# Shaping a nanobody against a fibronectin-binding protein

The target was a fibronectin-binding protein from Rhodobacterales, or possibly one domain of it.

Target sequence: MTHPFPTRREVLGSLLAAAVFAGAAAAQSISGSYRAEGRNPDGSTYSGTVQINDNGGVVEMNWQVGAQAYAGTGTRNGDVVWVDWGDTYPVVYVRMPSGELHGTWSNGRALERLIP

Starting nanobody: QVQLVESGGGSVQAGGSLRLSCAASGSISSIKTMGWFRQAPGKEREGVAALGTRSGNTYYADSVKGRFTVSLDNAKNTVYLQMNSLKPEDTALYYCAAWGEILMGEVFSGKPDYWGQGTQVTVSA

This is the structural model for those sequences.
Amino acid sequence: MTHPFPTRREVLGSLLAAAVFAGAAAAQSISGSYRAEGRNPDGSTYSGTVQINDNGGVVEMNWQVGAQAYAGTGTRNGDVVWVDWGDTYPVVYVRMPSGELHGTWSNGRALERLIP
Amino acid sequence: QVQLVESGGGSVQAGGSLRLSCAASGSISSIKTMGWFRQAPGKEREGVAALGTRSGNTYYADSVKGRFTVSLDNAKNTVYLQMNSLKPEDTALYYCAAWGEILMGEVFSGKPDYWGQGTQVTVSA
């Protein structure tokens, strides 16, 4: 008994389904409250909260870490979020399937995970 | 490298004010945070105030909140410490400091990369 090879339509259908899911993910808002967990460039850790307002991919972020507040503005393009928070380098996150945002700042020397 | 030069120290009566200045020169593009520490006789050096050079975010020790203000003149690469309502316990050698990194949360626990020579502040009862 031989296994049938996938037809051109089956392959095309899979690509179309992937494109539809990718398009839906690109439109999904990331607005909400997040717990932040991070690592500084020197290896020390921090925790805090972040409020995200995502209006059609225009992003505003407000962090609270200890007694300190930080603010940033940026953009989301699909699952990638780029935020100018006042440093030379932005913070950049990738949206994970879990809904978490995993990111780096300080030109890759620091990390931050945002947990809904 | 970075050089930090403080000025503005001196003597003042309790309740008075002083403004310290710290001019930065050299490889200043590498500086992410600037601020002030102080060391009183017989005590360990402690953080006083700091700010991010691009963000403008400020950080203060609890003992100086509401009395001291840190600010930056980017055009002059100069950080200031405005000290109001001075108390005798503010008497110390005040150091300018700079960090090449941003540290979230407890900024003063991070080790500065550059230090100034210090300027004396003396507050008489």

The site on the target combined aromatic strand residues (Y46, Y70, W105) with a loop carrying W85, G86 and D87. It also included polar N40 and positively charged R109. The nanobody reached it through its three binding loops, CDR1 to CDR3.

All structures and binding effects described here were predicted by computer, and none was measured. Numbering is sequential along each chain and follows no antibody scheme. Every swap was made in the binder, starting from the running best.

## Round 1: R54N/S55L/I102K/G105W

In CDR2, R54 hydrogen-bonded to the backbone of target G86 and D87, while S55 had no stable partner. In CDR3, I102 lay against target W85, D87 and W105, and G105 grazed target V65, Q68 and Y70.

The variant came out far behind the starting design in the prediction, with no reliable placement on the target. A charged lysine beside tryptophans may have been costly, but the four swaps could not be judged separately.

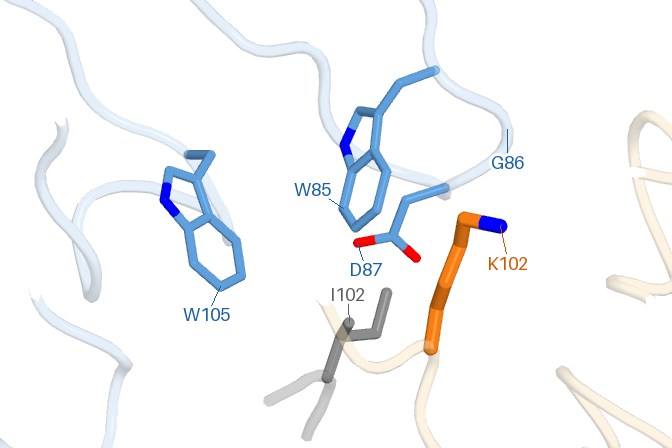
I102K, with the old side chain in gray, the new one in orange, and target W85, G86, D87 and W105 in blue. Dashes in these pictures mark polar contacts in a single prediction; the text follows the consensus of the predictions, so the two can differ.

## Round 2: K32H/L103K/M104T

K32 in CDR1 formed a salt bridge with target D87, and L103 in CDR3 rested on target N40 and D42. Its neighbor M104 sat among target Y46, Y70, W85 and W105, its backbone hydrogen-bonded to N40.

Predicted binding was greatly reduced, and no dependable complex emerged. The set plausibly weakened both a charge pair and the nonpolar packing in the aromatic pocket.

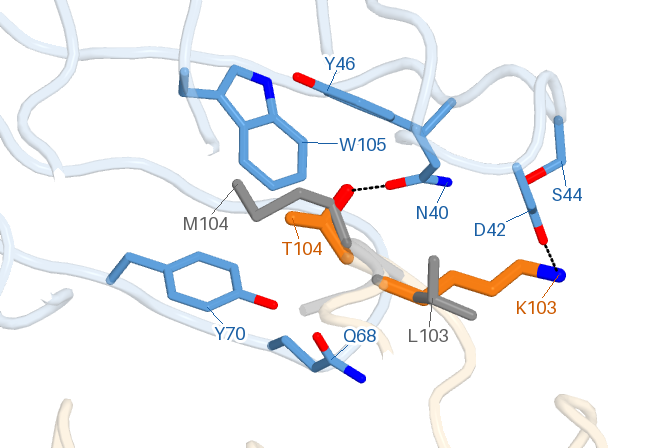
M104T and L103K near target N40, D42, Y46, Y70 and W105.

## Round 3: I102F

This swap put an aromatic ring in place of the isoleucine touching target W85, D87 and W105.

Predicted binding was essentially unchanged, so I102 stayed. The phenylalanine met target Y70 and W85, while binder M104 gained packing against target W63 and the backbone of binder G105 hydrogen-bonded to target Y70. Gains and losses apparently balanced.

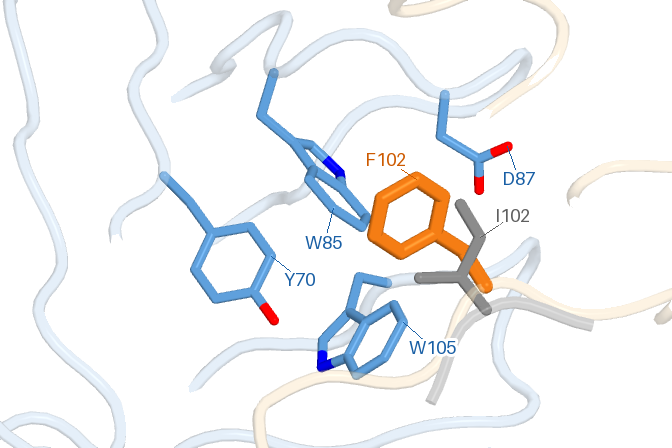
I102F with target Y70, W85, D87 and W105.

## Round 4: G52S

G52 in CDR2 had no lasting contact with the target, and serine added a small polar side chain.

The two designs came out about level in the prediction, and the starting design remained the running best. Serine found no partner either, probably because it was too short to reach one.

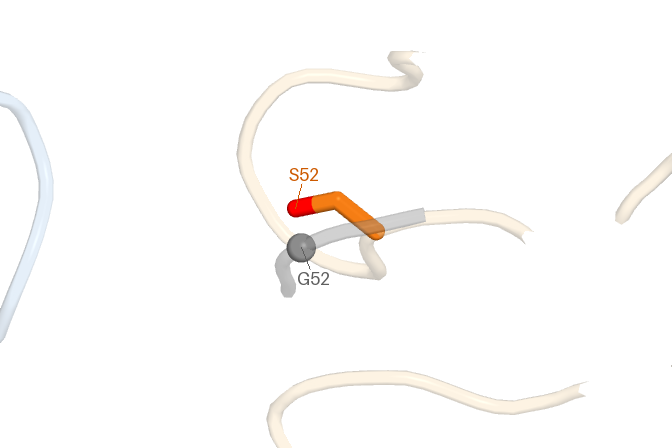
G52S, with no target residue close enough to be drawn.

## Round 5: G52R

The same unengaged glycine was replaced by long, positively charged arginine.

Predicted binding improved, and this became the running best. R52 itself only brushed target Y70. Elsewhere, binder R54 gained a salt bridge with target D84 and binder K32 packed against target D87, while binder I102 lost target W105. Arginine may have acted indirectly, by adjusting its neighbors or adding positive charge near an acidic stretch.

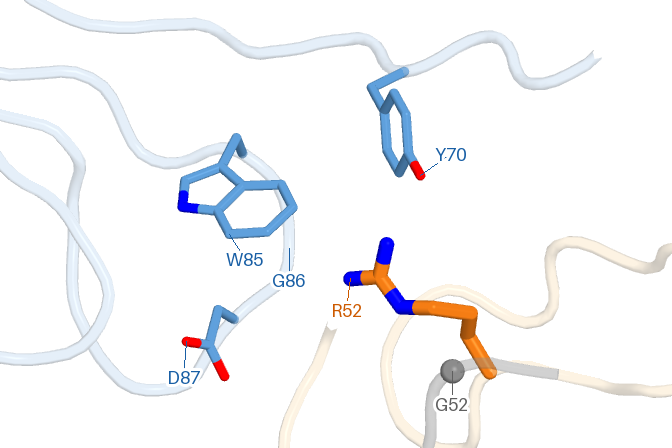
G52R with target Y70, W85, G86 and D87.

## Round 6: K32Y/M104Y/G105Y

K32 paired with target D87 but lay near the like charge of target R109. M104 filled the aromatic pocket, and G105 skimmed target V65, Q68 and Y70.

Together the tyrosines were expected to hurt badly, and the binder could not be placed with confidence. Bulky neighboring rings may have crowded the pocket, and tyrosine at 32 could not supply the salt bridge.

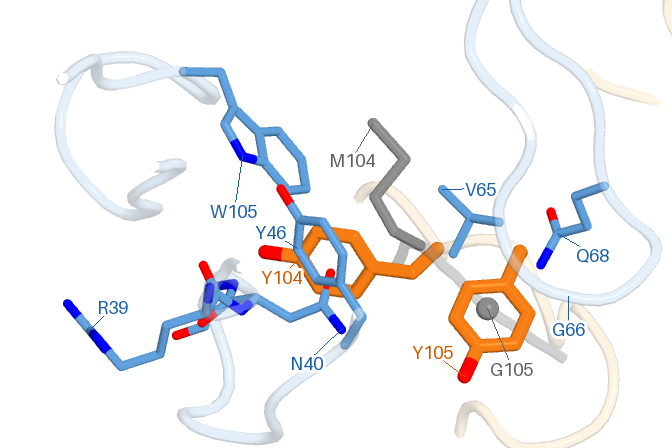
M104Y and G105Y laid onto the earlier design's pose, near target N40, Y46, V65, Q68 and W105.

## Round 7: T33M/E101D/M104L

T33 in CDR1 had no regular target partner. E101 in CDR3 touched target P41, hydrogen-bonded to S106 and formed a salt bridge with R109, while binder M104 occupied the aromatic pocket.

This set came out ahead in the prediction, and all three swaps were carried forward. D101 kept target P41 and R109 but lost S106, L104 retained methionine's contacts, and M33 remained unengaged. Binder R52 now packed against target W85, binder Y59 hydrogen-bonded to target Y70, and binder I102 regained target W105.

Binder K32 lost its packing against target D87 and its closeness to R109, and binder R54 lost its bridge to target D84. Shorter, less flexible side chains may have seated CDR3 better, though no swap could be credited alone.

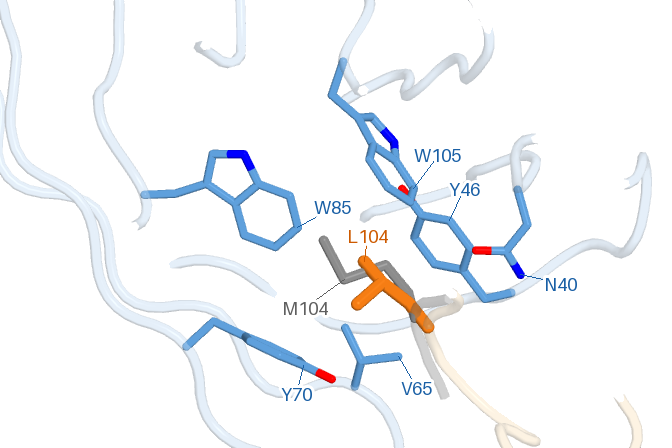
M104L among target N40, Y46, V65, Y70, W85 and W105.

## Round 8: I28T/R52G/D101E/L104R

I28 in CDR1 made no persistent contact, R52 leaned on target W85, D101 paired with target R109, and L104 filled the pocket.

Predicted binding was reduced. T28 and G52 had no stable partners, while E101 recovered the hydrogen bond to target S106. R104 kept the pocket contacts and added target W63 and a salt bridge with target E112. The cost of burying a charge, or of losing R52, may have outweighed these additions.

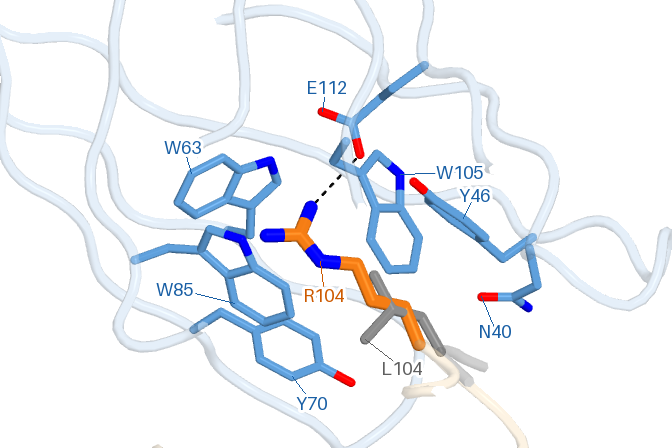
L104R with target N40, Y46, W63, Y70, W85, W105 and E112.

## Round 9: R54E/S55P/I102D/G105A

R54 lay along target G86, D87 and T88, with binder S55 also against G86. I102 touched target W85, D87 and W105, and G105 lightly met target Y46 and V65.

In the prediction the variant fell far behind, without a trustworthy bound arrangement. New negative charges near target D87 were probably repelled, and proline may also have distorted CDR2.

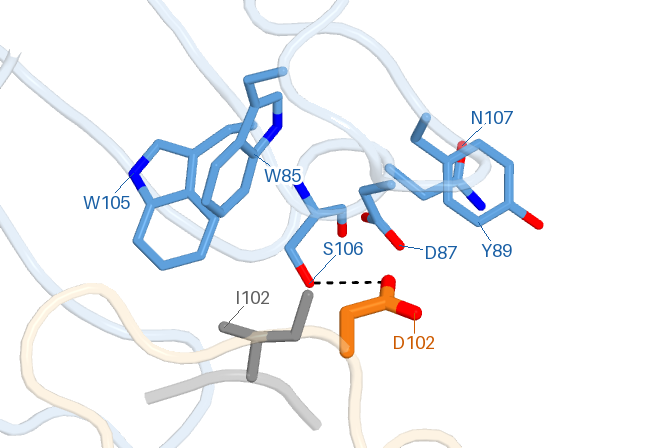
I102D near target W85, D87, Y89 and W105.

## Round 10: R54K/Y59H/I102L/G110V

R54 and I102 both contacted the target loop around D87. Y59 in CDR2 packed against target Q68 and Y70, hydrogen-bonding to the latter, and G110 in CDR3 grazed target D42.

The combination was expected to hurt and was dropped. K54 hydrogen-bonded to target T88, and H59 to target Q68, but H59 lost target Y70 and L102 lost target W105. V110 made only glancing contact. Binder K32 also lost its bridge to target D87, and binder L103 its contact with target D42, suggesting a general loosening.

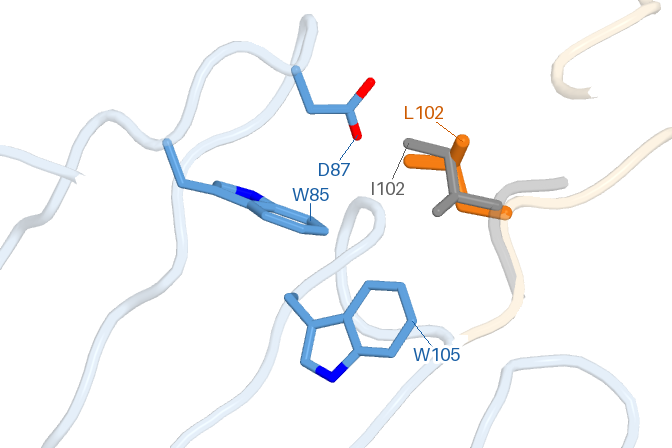
I102L with target W85, D87 and W105.

## Round 11: R52S/D101E/L104P

R52 rested on target W85, and D101 met target P41 and R109. L104 combined pocket packing with a backbone hydrogen bond to target N40.

Predicted binding was sharply reduced, leaving the binder's position uncertain. Proline restricts the backbone and lacks an amide hydrogen, so it may have disrupted that arrangement, although losing R52 could also have mattered.

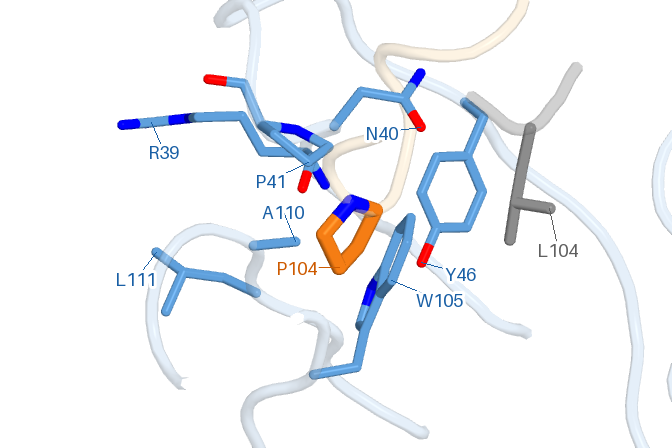
L104P laid onto the earlier design's pose, near target N40, P41, Y46 and W105.

## Round 12: R54K

Here lysine alone replaced the arginine lying against target G86, D87 and T88.

The swap was expected neither to help nor to hurt, and R54 was retained. Lysine still touched target G86 and D87, suggesting that either long, positive side chain suited this position. By itself, R54K therefore did not explain round 10.

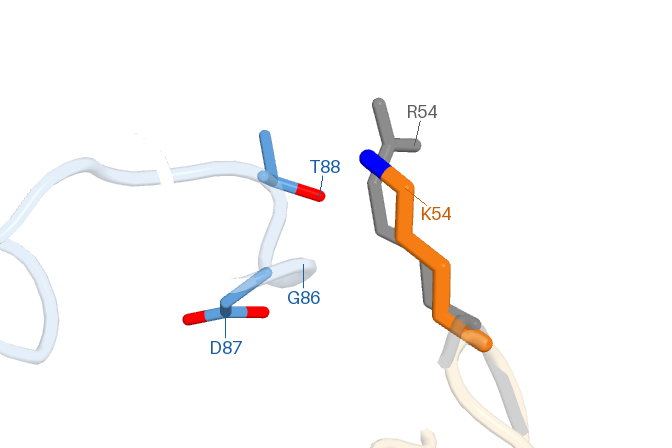
R54K beside target G86, D87 and T88.

## Round 13: M34Y/E106Q/V107G/S109T

None of the old residues, M34 in CDR1 or E106, V107 and S109 in CDR3, touched the target consistently.

The variant came out ahead in the prediction and became the running best. Q106 hydrogen-bonded to the backbone of target T45, T109 brushed target Q68, and Y34 and G107 stayed unengaged. Binder R52 added packing against target G86, and binder K32 against target D87, again near target R109.

Binder Y59 lost its hydrogen bond to target Y70, and binder I102 lost target D87 and W105. The new backbone bond or a reshaped CDR3 might explain the gain, but no swap was isolated.

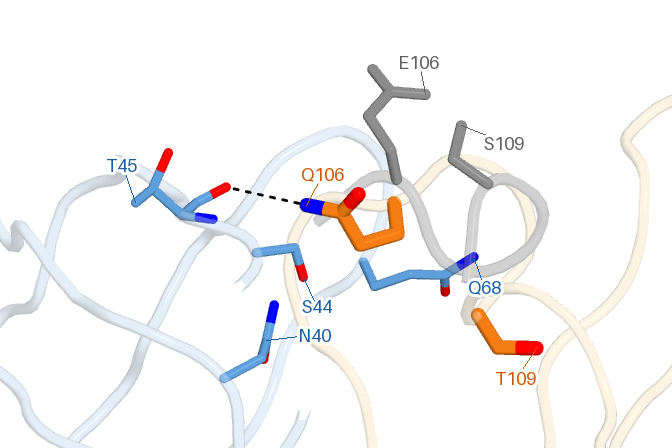
E106Q and S109T with target N40, S44, T45 and Q68.

## Round 14: G100R

G100 in CDR3 had no settled contact with the target.

Predicted binding stayed about the same, and glycine was kept. The arginine found no partner, so extra positive charge seemed to offer little at this position.

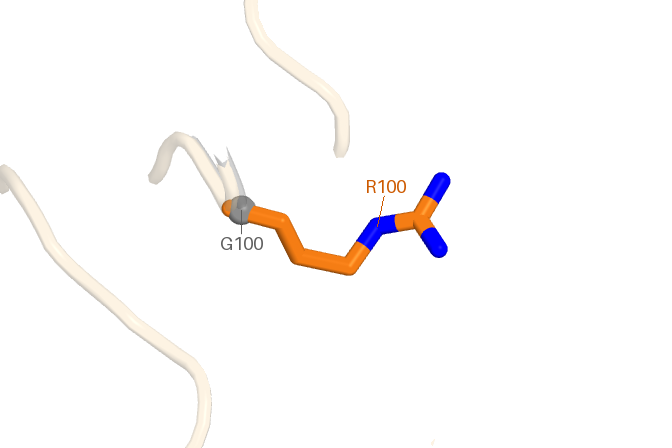
G100R, with no target residue near enough to be shown.

## Round 15: R52S

By now R52 packed against target W85 and G86 and hydrogen-bonded to the W85 backbone.

This single swap greatly reduced predicted binding. Serine held none of those contacts, and binder S55 lost target G86, although binder I102 regained target D87. Serine had matched glycine in round 4, probably because neither had arginine's reach.

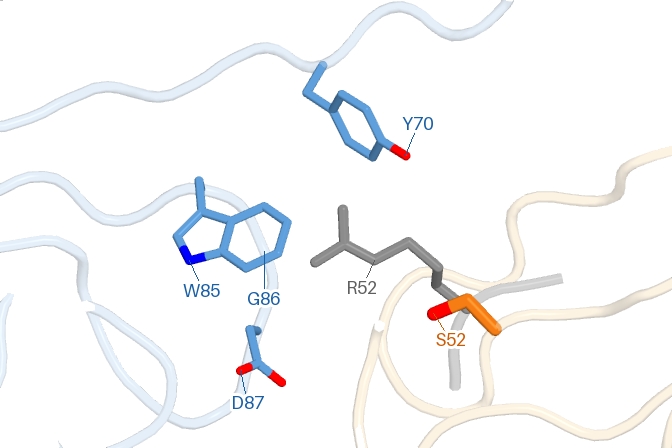
R52S with target Y70, W85, G86 and D87.

## Round 16: K32Y/R52D/D101Y

K32 and D101 formed salt bridges with target D87 and R109, respectively, while binder R52 held target W85 and G86.

The prediction put this variant far behind, with no convincing docked structure. Removing the charge pairs and placing aspartate near an acidic loop likely spoiled the electrostatic match.

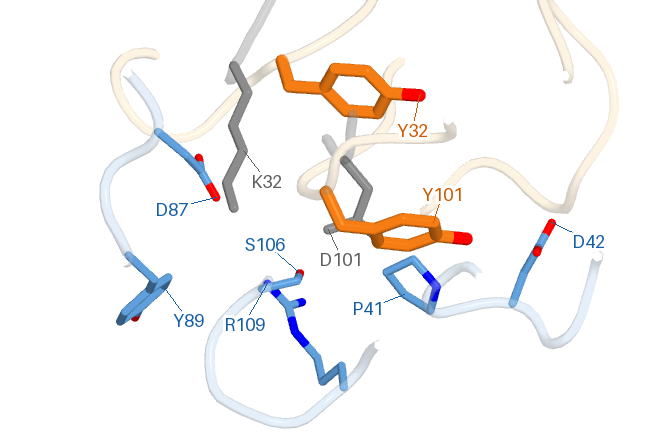
D101Y and K32Y near target P41, D42, D87, S106 and R109.

## What the target wanted

The overall best was the round 13 design, carrying T33M/M34Y/G52R/E101D/M104L/E106Q/V107G/S109T. It came out far ahead of the start in the prediction, with a confidently modelled interface.

Final nanobody: QVQLVESGGGSVQAGGSLRLSCAASGSISSIKMYGWFRQAPGKEREGVAALRTRSGNTYYADSVKGRFTVSLDNAKNTVYLQMNSLKPEDTALYYCAAWGDILLGQGFTGKPDYWGQGTQVTVSA

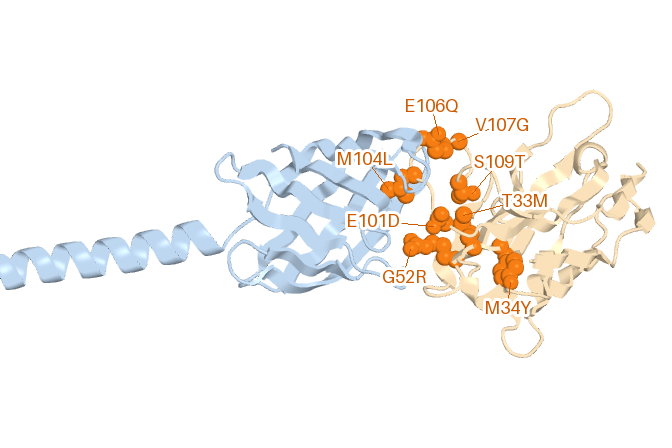
The whole final complex, with the target in pale blue, the binder in pale orange and side chains that differ from the start as orange spheres.

The predictions favored a nonpolar center in CDR3. L104 sat among target Y46, V65, Y70, W85 and W105, its backbone bonded to N40. Beside it, binder L103 covered target N40 and D42, and binder I102 touched target W85, with phenylalanine tolerated there earlier. Binder Y59 and Q106 extended the interface to target Q68, Y70 and T45, though neither was tested alone.

Around this center, the predictions favored reach and complementary charge. Arginine at binder 52, against target W85 and G86, had the clearest support from single swaps. The favored designs also kept lysine at 32 for target D87, a long positive side chain at 54 near target D84 and D87, and an acid at 101 for target R109.

The predictions argued against shortening binder R52. Less certainly, because these swaps came in groups, they also disfavored acids at binder 52 or 54, charges at 102 to 104, threonine, tyrosine or proline at 104, replacing G105, and removing the salt bridges at 32 and 101.